Side-chain replacements in a minibinder against a macro domain-containing protein

The target is a macro domain-containing protein with this sequence: MYKNQYGLEIHLIKGDITEVEADAIVNAANSYLQHGGGVAYTIVKKGGYVIQKESDEYVEKHGPVPVGEVAVTSAGKLKAKYVIHAVGPRYGIESEDKLESAISKSLLKADELSLTSIALPAISTGIYGYPYEICARVMANVLRNYKPVTLRKVIVCLYSQDAYDVFKEVFDSILKS

The starting minibinder has this sequence: NPLKKLKKLRKKIKKLIKDGKVKKEEVKKIFKEAVKLVKKYYETHNEEEEEEFAKVINELFDLIYEAHKILAQ

In silico complex, binder last:
């Protein structure tokens, strides 16, 4: 467990993000919020089709979500109030400042919604190809510098032992110093 | 087969972008068909194809997004 200079608690866990209890769960989404695979598919499978329906309504009303931006839906059956759909960059195509943006805007959205906790996956590391080390470094730097309003706890949830081990090494280096 | 149809849409949009022949009505048709196929995927989901669906769906919608950016210039 880590704590940043503003008192924000940061917890690193290995597990299935769809089983985490938090005020918001972050989804690794594409710009059209078409949740067909990875974390996104599991979120809709576990949380219910209402999440995809509301995603479709969001895109119909507002257009596609730009890379580095977020959108919000209800969480259906998940142990959360909201799903925050974050659109991360593709490795070798969009730059890591878009990864920084996707992470920071997820935190900002949670504060805008007056939430106290948020669960984050390793955004952009699946199909989008970002190495775990890069995602962990960018995320650790965002979390180190984030000044919360109502947010008190961030749960970083990694599915695999390999991801967890990389994130722990990077977080120990950046967040414990 | 939704996966086979999604792969065909991916190939089509890639070619339009590569050839510089992105047109509004063609992108609109591809988008509408892609959304329909995702809905069918949830109705008829097959775990054996899950990883390939994830790859194709995300790449297809990323290409559609790129095509819309081209049209907006």
């Amino acid at each position: 467990m880590y704590k940043n200079q503003y008192g924000l608690e940061i917890h690193l866990i290995k597990g299935d993000i769809t089983e985490v209890e938090a005020d918001a769960i972050v989804n690794a989404a594409n710009s059209y919020l078409q949740h067909g695979g990875g974390v996104a598919y599991t979120i809709v499978k576990k949380g219910g089709y209402v999440i995809q329906k509301e995603s479709d309504e969001y895109v119909e009303k507002h257009g596609p979500v730009p890379v580095g931006e977020v959108a919000v839906t209800s969480a259906g059956k998940l142990k959360a109030k909201y799903v925050i759909h974050a659109v991360g960059p593709r490795y070798g195509i969009e730059s890591e400042d878009k990864l920084e943006s996707a992470i920071s805007k997820s935190l900002l959205k949670a504060d805008e919604l007056s939430l106290t906790s948020i669960a984050l996956p390793a955004i952009s590391t699946g199909i989008y190809g970002y190495p775990y080390e890069i995602c962990a470094r960018v995320m650790a730097n965002v979390l180190r510098n984030y000044k919360p309003v109502t947010l008190r706890k961030v749960i970083v949830c990694l599915y695999s032992q390999d991801a967890y081990d990389v994130f722990k090494e990077v977080f120990d280096s950046i967040l414990k110093s | 087969n939704p996966l086979k149809k999604l792969k065909k849409l991916r190939k089509k949009i890639k070619k339009l972008i590569k050839d510089g022949k992105v047109k509004k009505e063609e992108v609109k048709k591809i988008f509408k068909e892609a959304v329909k196929l995702v809905k069918k995927y949830y109705e008829t989901h097959n775990e054996e194809e899950e990883e390939e669906f994830a790859k194709v769906i995300n790449e297809l919608f990323d290409l559609i997004y790129e095509a819309h950016k081209i049209l907006a210039q």

Every structure and outcome here is computed, and none has been confirmed by experiment.

If Y42H were made, would predicted binding suffer? Tyr42, in the binder's second helix, hydrogen-bonds to the backbone of target His35 and rests against His35, Tyr41 and Val44. No, binding is predicted to improve, and this variant becomes the incumbent. Histidine keeps the hydrogen bond and now lies against target Tyr41, Val44 and Tyr49. The smaller ring may fit more easily beside that helical surface.

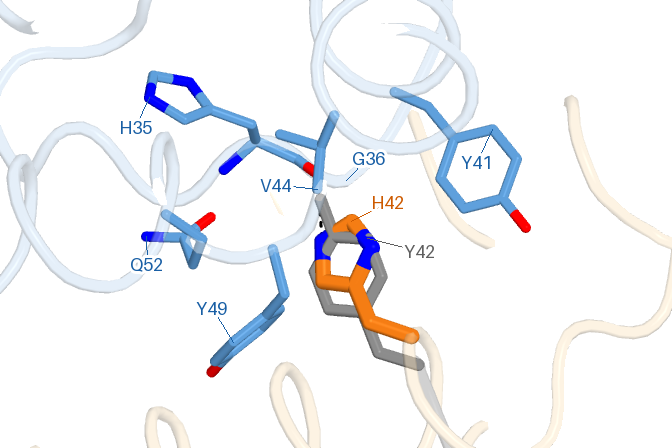
Y42H near target His35, Tyr41, Val44 and Tyr49, with the old side chain gray, the new one orange and target residues blue. These views use one predicted model apiece and draw its polar contacts as dashes; the text counts only contacts that most of the models share.

Is F31L, which replaces a second-helix phenylalanine lying against target Tyr32, positive, negative or null for predicted affinity? Positive, most likely, and it is carried forward. Leucine still meets Tyr32, although binder His68 loses its hydrogen bond to that residue. A smaller hydrophobic side chain may sit more comfortably against the tyrosine ring.

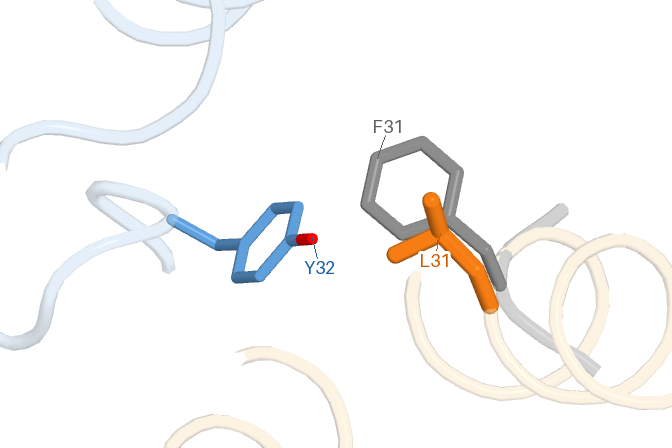
F31L beside target Tyr32.

His68, in the binder's third helix, now rests on target Pro64. Would H68Y be expected to raise or lower binding relative to the incumbent? Raise it, most likely, so the replacement is kept. Tyr68 only grazes target Tyr32, and the contacts do not explain the gain.

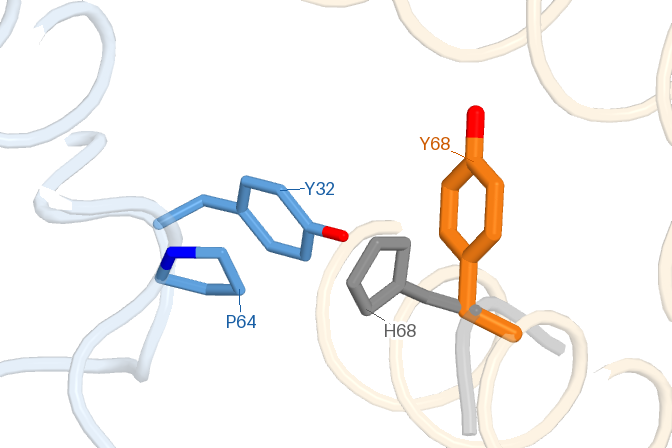
H68Y with target Tyr32 and Pro64.

If the binder carried K39V, at a second-helix lysine that just brushes target Tyr49, would its predicted binding get stronger? No, it would weaken sharply, and Lys39 stays. The variant cannot be placed on the target with any confidence. So light a contact hardly accounts for this, though valine's poor fit to helices may contribute.

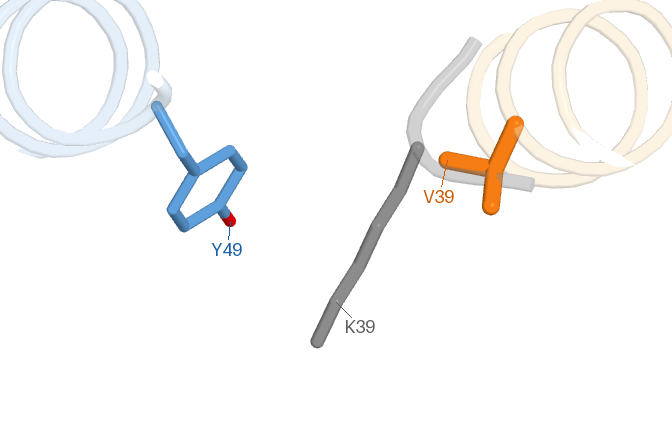
K39V beside target Tyr49.

Val35, in the binder's second helix, sits against target Gln34. Does V35I hurt predicted binding? Yes, it does, and the incumbent stands. Although isoleucine is larger, it makes only faint contact with Gln34, which suggests that the extra carbon is awkward to accommodate here.

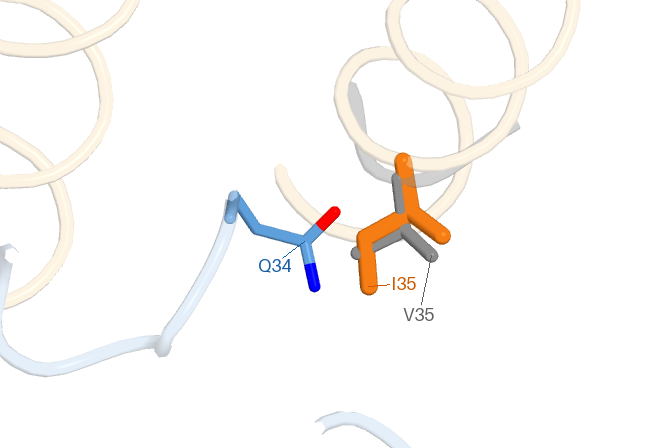
V35I beside target Gln34.

Is Y41F predicted to strengthen or weaken binding? The binder's own Tyr41, in its second helix, lies against target Gly36 and Tyr41. The variant is predicted to weaken binding greatly and is dropped. Phenylalanine holds no consistent contact with the target, even though binder Phe53 reaches Gly36 and binder Asp62 forms a salt bridge with Arg90. The missing hydroxyl may be what positions the ring: in the starting design, this tyrosine hydrogen-bonds to the Gly36 backbone.

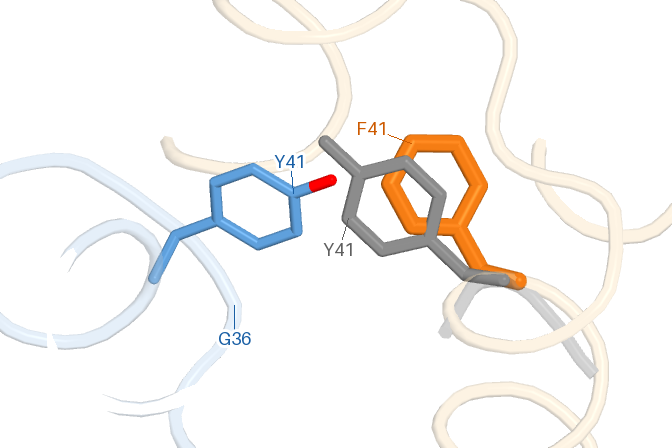
Y41F with target Gly36 and Tyr41.

Binder His42 hydrogen-bonds to the target's His35 backbone and touches its Tyr41, Val44 and Tyr49. If H42I were made, would predicted binding suffer? No, it would improve greatly, giving a new incumbent. Isoleucine gives up the hydrogen bond but keeps the other contacts and adds target Gln52. Nearby, binder Val38 meets Gln34, Lys39 settles against Tyr49, and Asn46 gains a backbone hydrogen bond to target Tyr41. Farther off, binder Glu66 loses both a salt bridge with Arg90 and an unfavorable approach to Glu94. A compact hydrophobic side chain appears to suit this largely nonpolar patch better than a polar ring does.

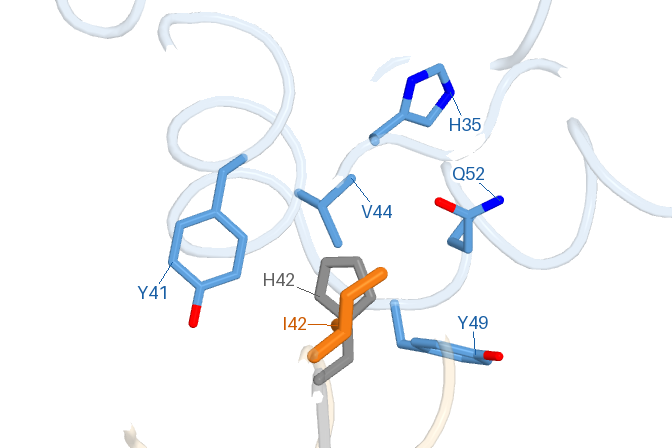
H42I among target His35, Tyr41, Val44, Tyr49 and Gln52.

How does L31F, which restores the original residue where binder Leu31 touches target Tyr32, rate for predicted affinity? Negative, most likely, so leucine remains. Phenylalanine touches the same tyrosine. Leucine has now come out ahead in two backgrounds, probably through a finer point of shape.

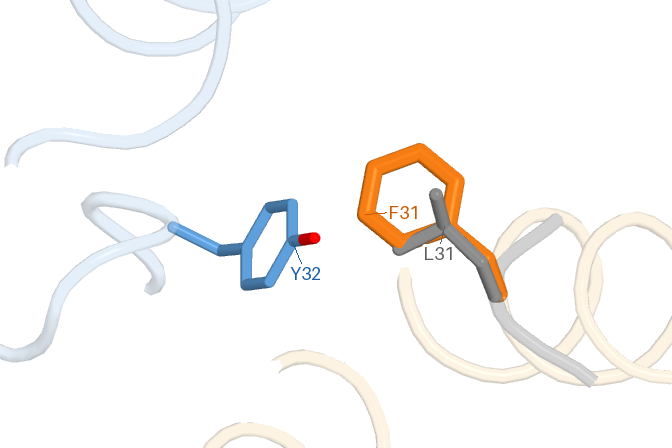
L31F beside target Tyr32.

Would I42M be expected to raise or lower binding, given that binder Ile42 nestles among target Tyr41, Val44, Tyr49 and Gln52? Lower it, most likely by a wide margin, and isoleucine is retained. Methionine touches His35 and Gln52 but leaves the rest of the patch. Binder Glu66 regains its salt bridge, while the Val38 contact and the Asn46 hydrogen bond disappear. Hydrophobicity alone seems insufficient, and a short, branched chain may fill this spot better than a long, flexible one.

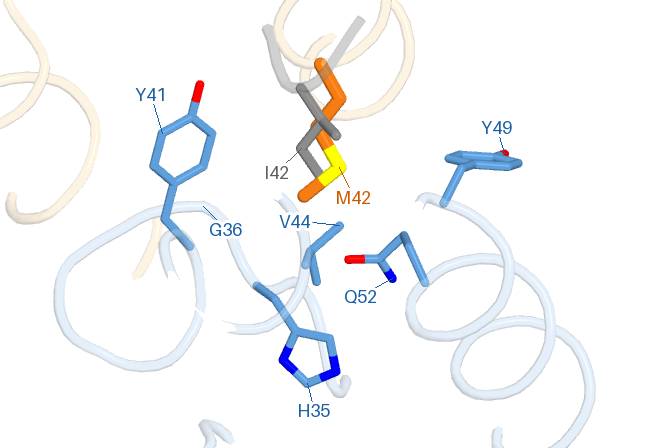
I42M among target His35, Tyr41, Val44, Tyr49 and Gln52.

Ala54, in the binder's third helix, lies against target Gly37. If the binder carried A54M, would predicted binding get stronger? No, it would be much weaker, and the variant is set aside. Methionine extends to target Ile127, and binder Glu66 approaches both Arg90 and Glu94, but the Asn46 hydrogen bond is lost. Glycine lets a helix come very close, and a long side chain probably disturbs that fit.

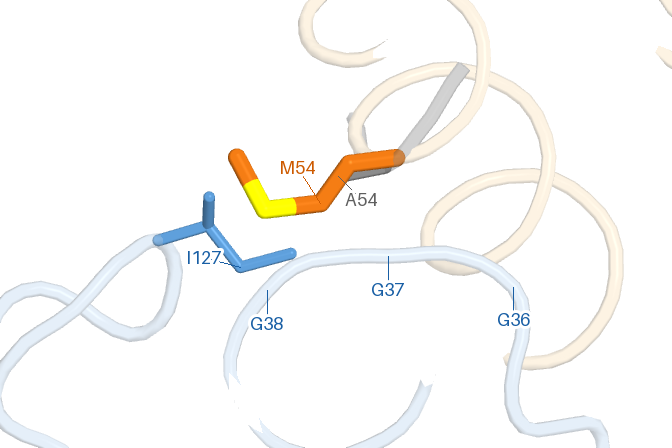
A54M with target Gly36, Gly37, Gly38 and Ile127.

Does A54R, replacing that same alanine against target Gly37, hurt predicted binding? Yes, severely, so Ala54 stays. Arginine touches target Gly37, Gly38 and Ile127, and binder His45 meets target Tyr41, but the Asn46 hydrogen bond again goes. With a neutral and a charged replacement faring alike, bulk is the likely problem.

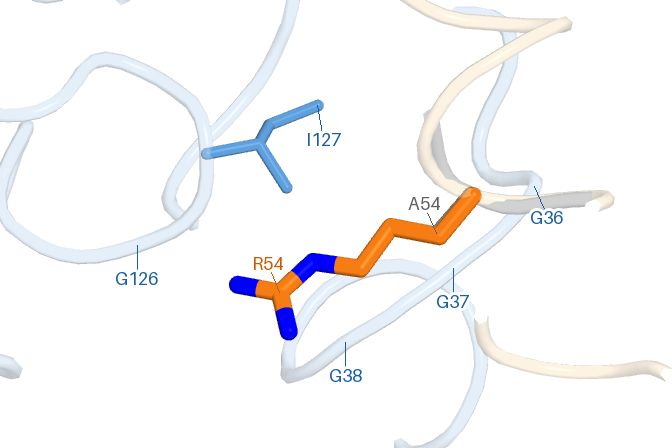
A54R with target Gly37, Gly38 and Ile127.

Is Y65F, at a third-helix tyrosine resting on target Ser31, Tyr32 and Pro64, predicted to strengthen or weaken binding? It is predicted to weaken it, and the incumbent is unchanged. Phenylalanine touches the same residues, so the contacts offer no clear reason. The hydroxyl may simply suit a partly exposed position.

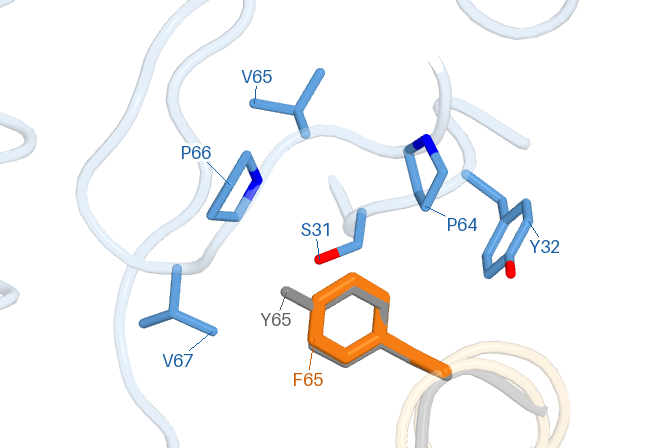
Y65F with target Ser31, Tyr32 and Pro64.

Ile57, in the binder's third helix, covers target Gly36. If I57Q were made, would predicted binding suffer? Yes, it would, so isoleucine stays. Glutamine hydrogen-bonds to the backbone at target Gln34 and Gly36, and binder His45, Phe53 and Asn58 pick up contacts, while Asn46 loses its hydrogen bond. The new bonds may not repay the cost of taking an amide out of water and giving up hydrophobic cover.

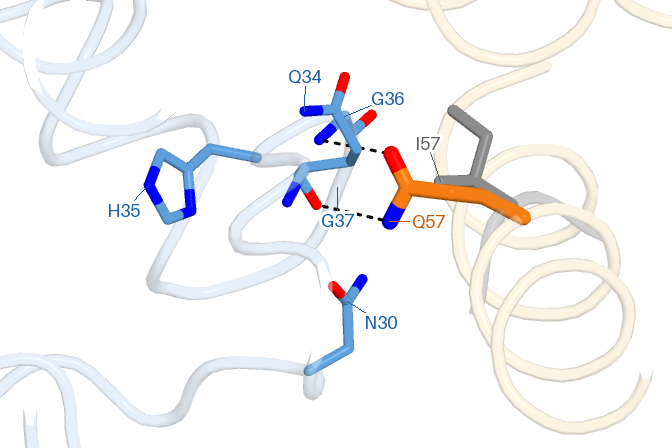
I57Q with target Gln34, His35 and Gly36.

Binder Ile64, also in the third helix, leans on target Tyr32. Is I64L positive, negative or null for predicted affinity? Positive, most likely, and this variant becomes the incumbent. Leucine keeps the Tyr32 contact, and binder Tyr68 now rests on Pro64. Binder Glu66 forms a salt bridge with Arg90, at the price of nearing the like-charged Glu94. Leucine's shape and its greater ease in a helix may help seat this end of the binder.

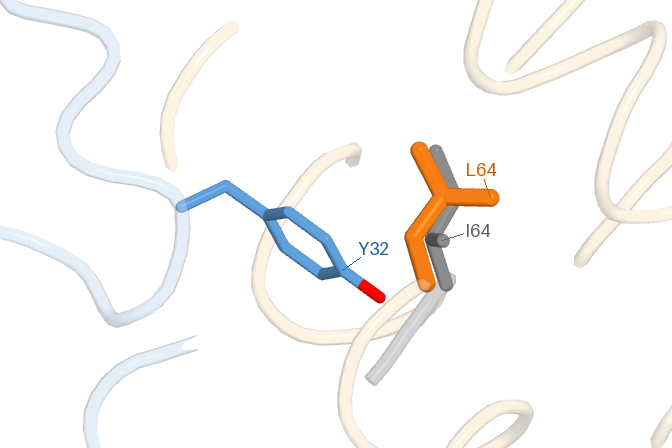
I64L beside target Tyr32.

Would D62Q be expected to raise or lower binding, given that Asp62, in the binder's third helix, touches target Arg90 and hydrogen-bonds to Tyr128? Neither; binding would likely stay about the same, and Asp62 is kept. Glutamine still touches Arg90 but turns toward target Asn30 and hydrogen-bonds to Ser31. Binder Asn58, Phe61 and Tyr65 gain contacts, while Ile42 loses target Val44. One polar arrangement seems to be traded for another of similar worth.

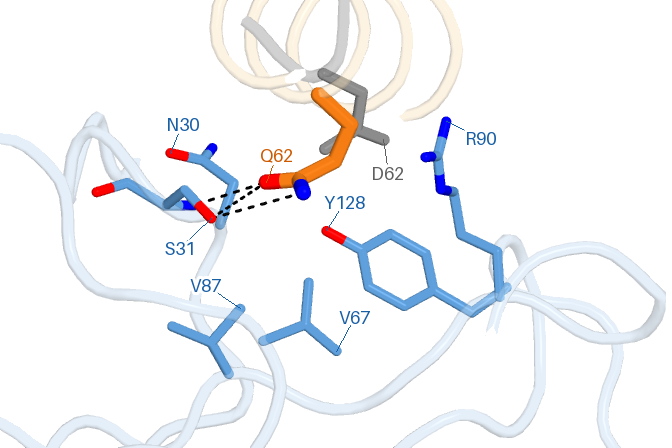
D62Q with target Asn30, Ser31, Arg90 and Tyr128.

If the binder carried Y68H, undoing the earlier replacement where Tyr68 now rests on target Pro64, would predicted binding get stronger? No, it would stay about the same, and Tyr68 remains. Histidine lies against Pro64 too. Tyrosine's earlier advantage therefore seems to depend on the rest of the design.

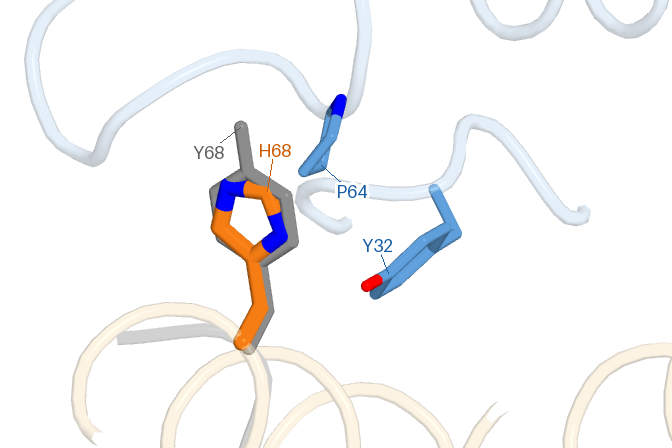
Y68H with target Tyr32 and Pro64.

The best design overall carries F31L, Y42I (reached by way of histidine), I64L and H68Y. It has a confidently modelled interface and is predicted to bind far better than the starting design.

Its sequence is: NPLKKLKKLRKKIKKLIKDGKVKKEEVKKILKEAVKLVKKYIETHNEEEEEEFAKVINELFDLLYEAYKILAQ

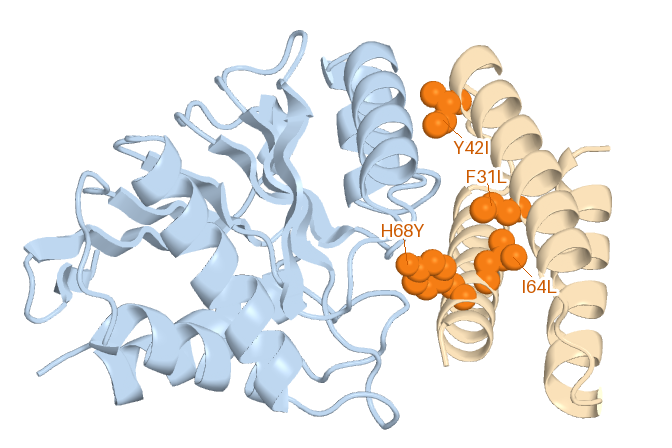
The final complex, with the target pale blue, the binder pale orange and the side chains that differ from the start as orange spheres.

What does this target want from a binder? The predictions favor a compact, branched hydrophobic residue at binder position 42, where isoleucine meets target Tyr41, Val44, Tyr49 and Gln52 and does better than the rings or methionine. Against the target's Gly36 and Gly37, they favor tyrosine at binder position 41, isoleucine at 57 and a small alanine at 54. Around target Tyr32, they prefer leucines at binder positions 31 and 64 and tyrosine at 65, alongside the untested Phe61. Binder Val35 and Lys39 are also best retained. There is more freedom at binder position 62, which accepts aspartate or glutamine, and at 68, where either tyrosine or histidine serves in the final background.

The predictions argue against long side chains at binder positions 42 and 54, removing the hydroxyl at 41 or 65, valine at 39, and trading the hydrophobic residue at 57 for a polar amide. On this surface, they tend to reward a close fit more than added hydrogen bonds or longer reach.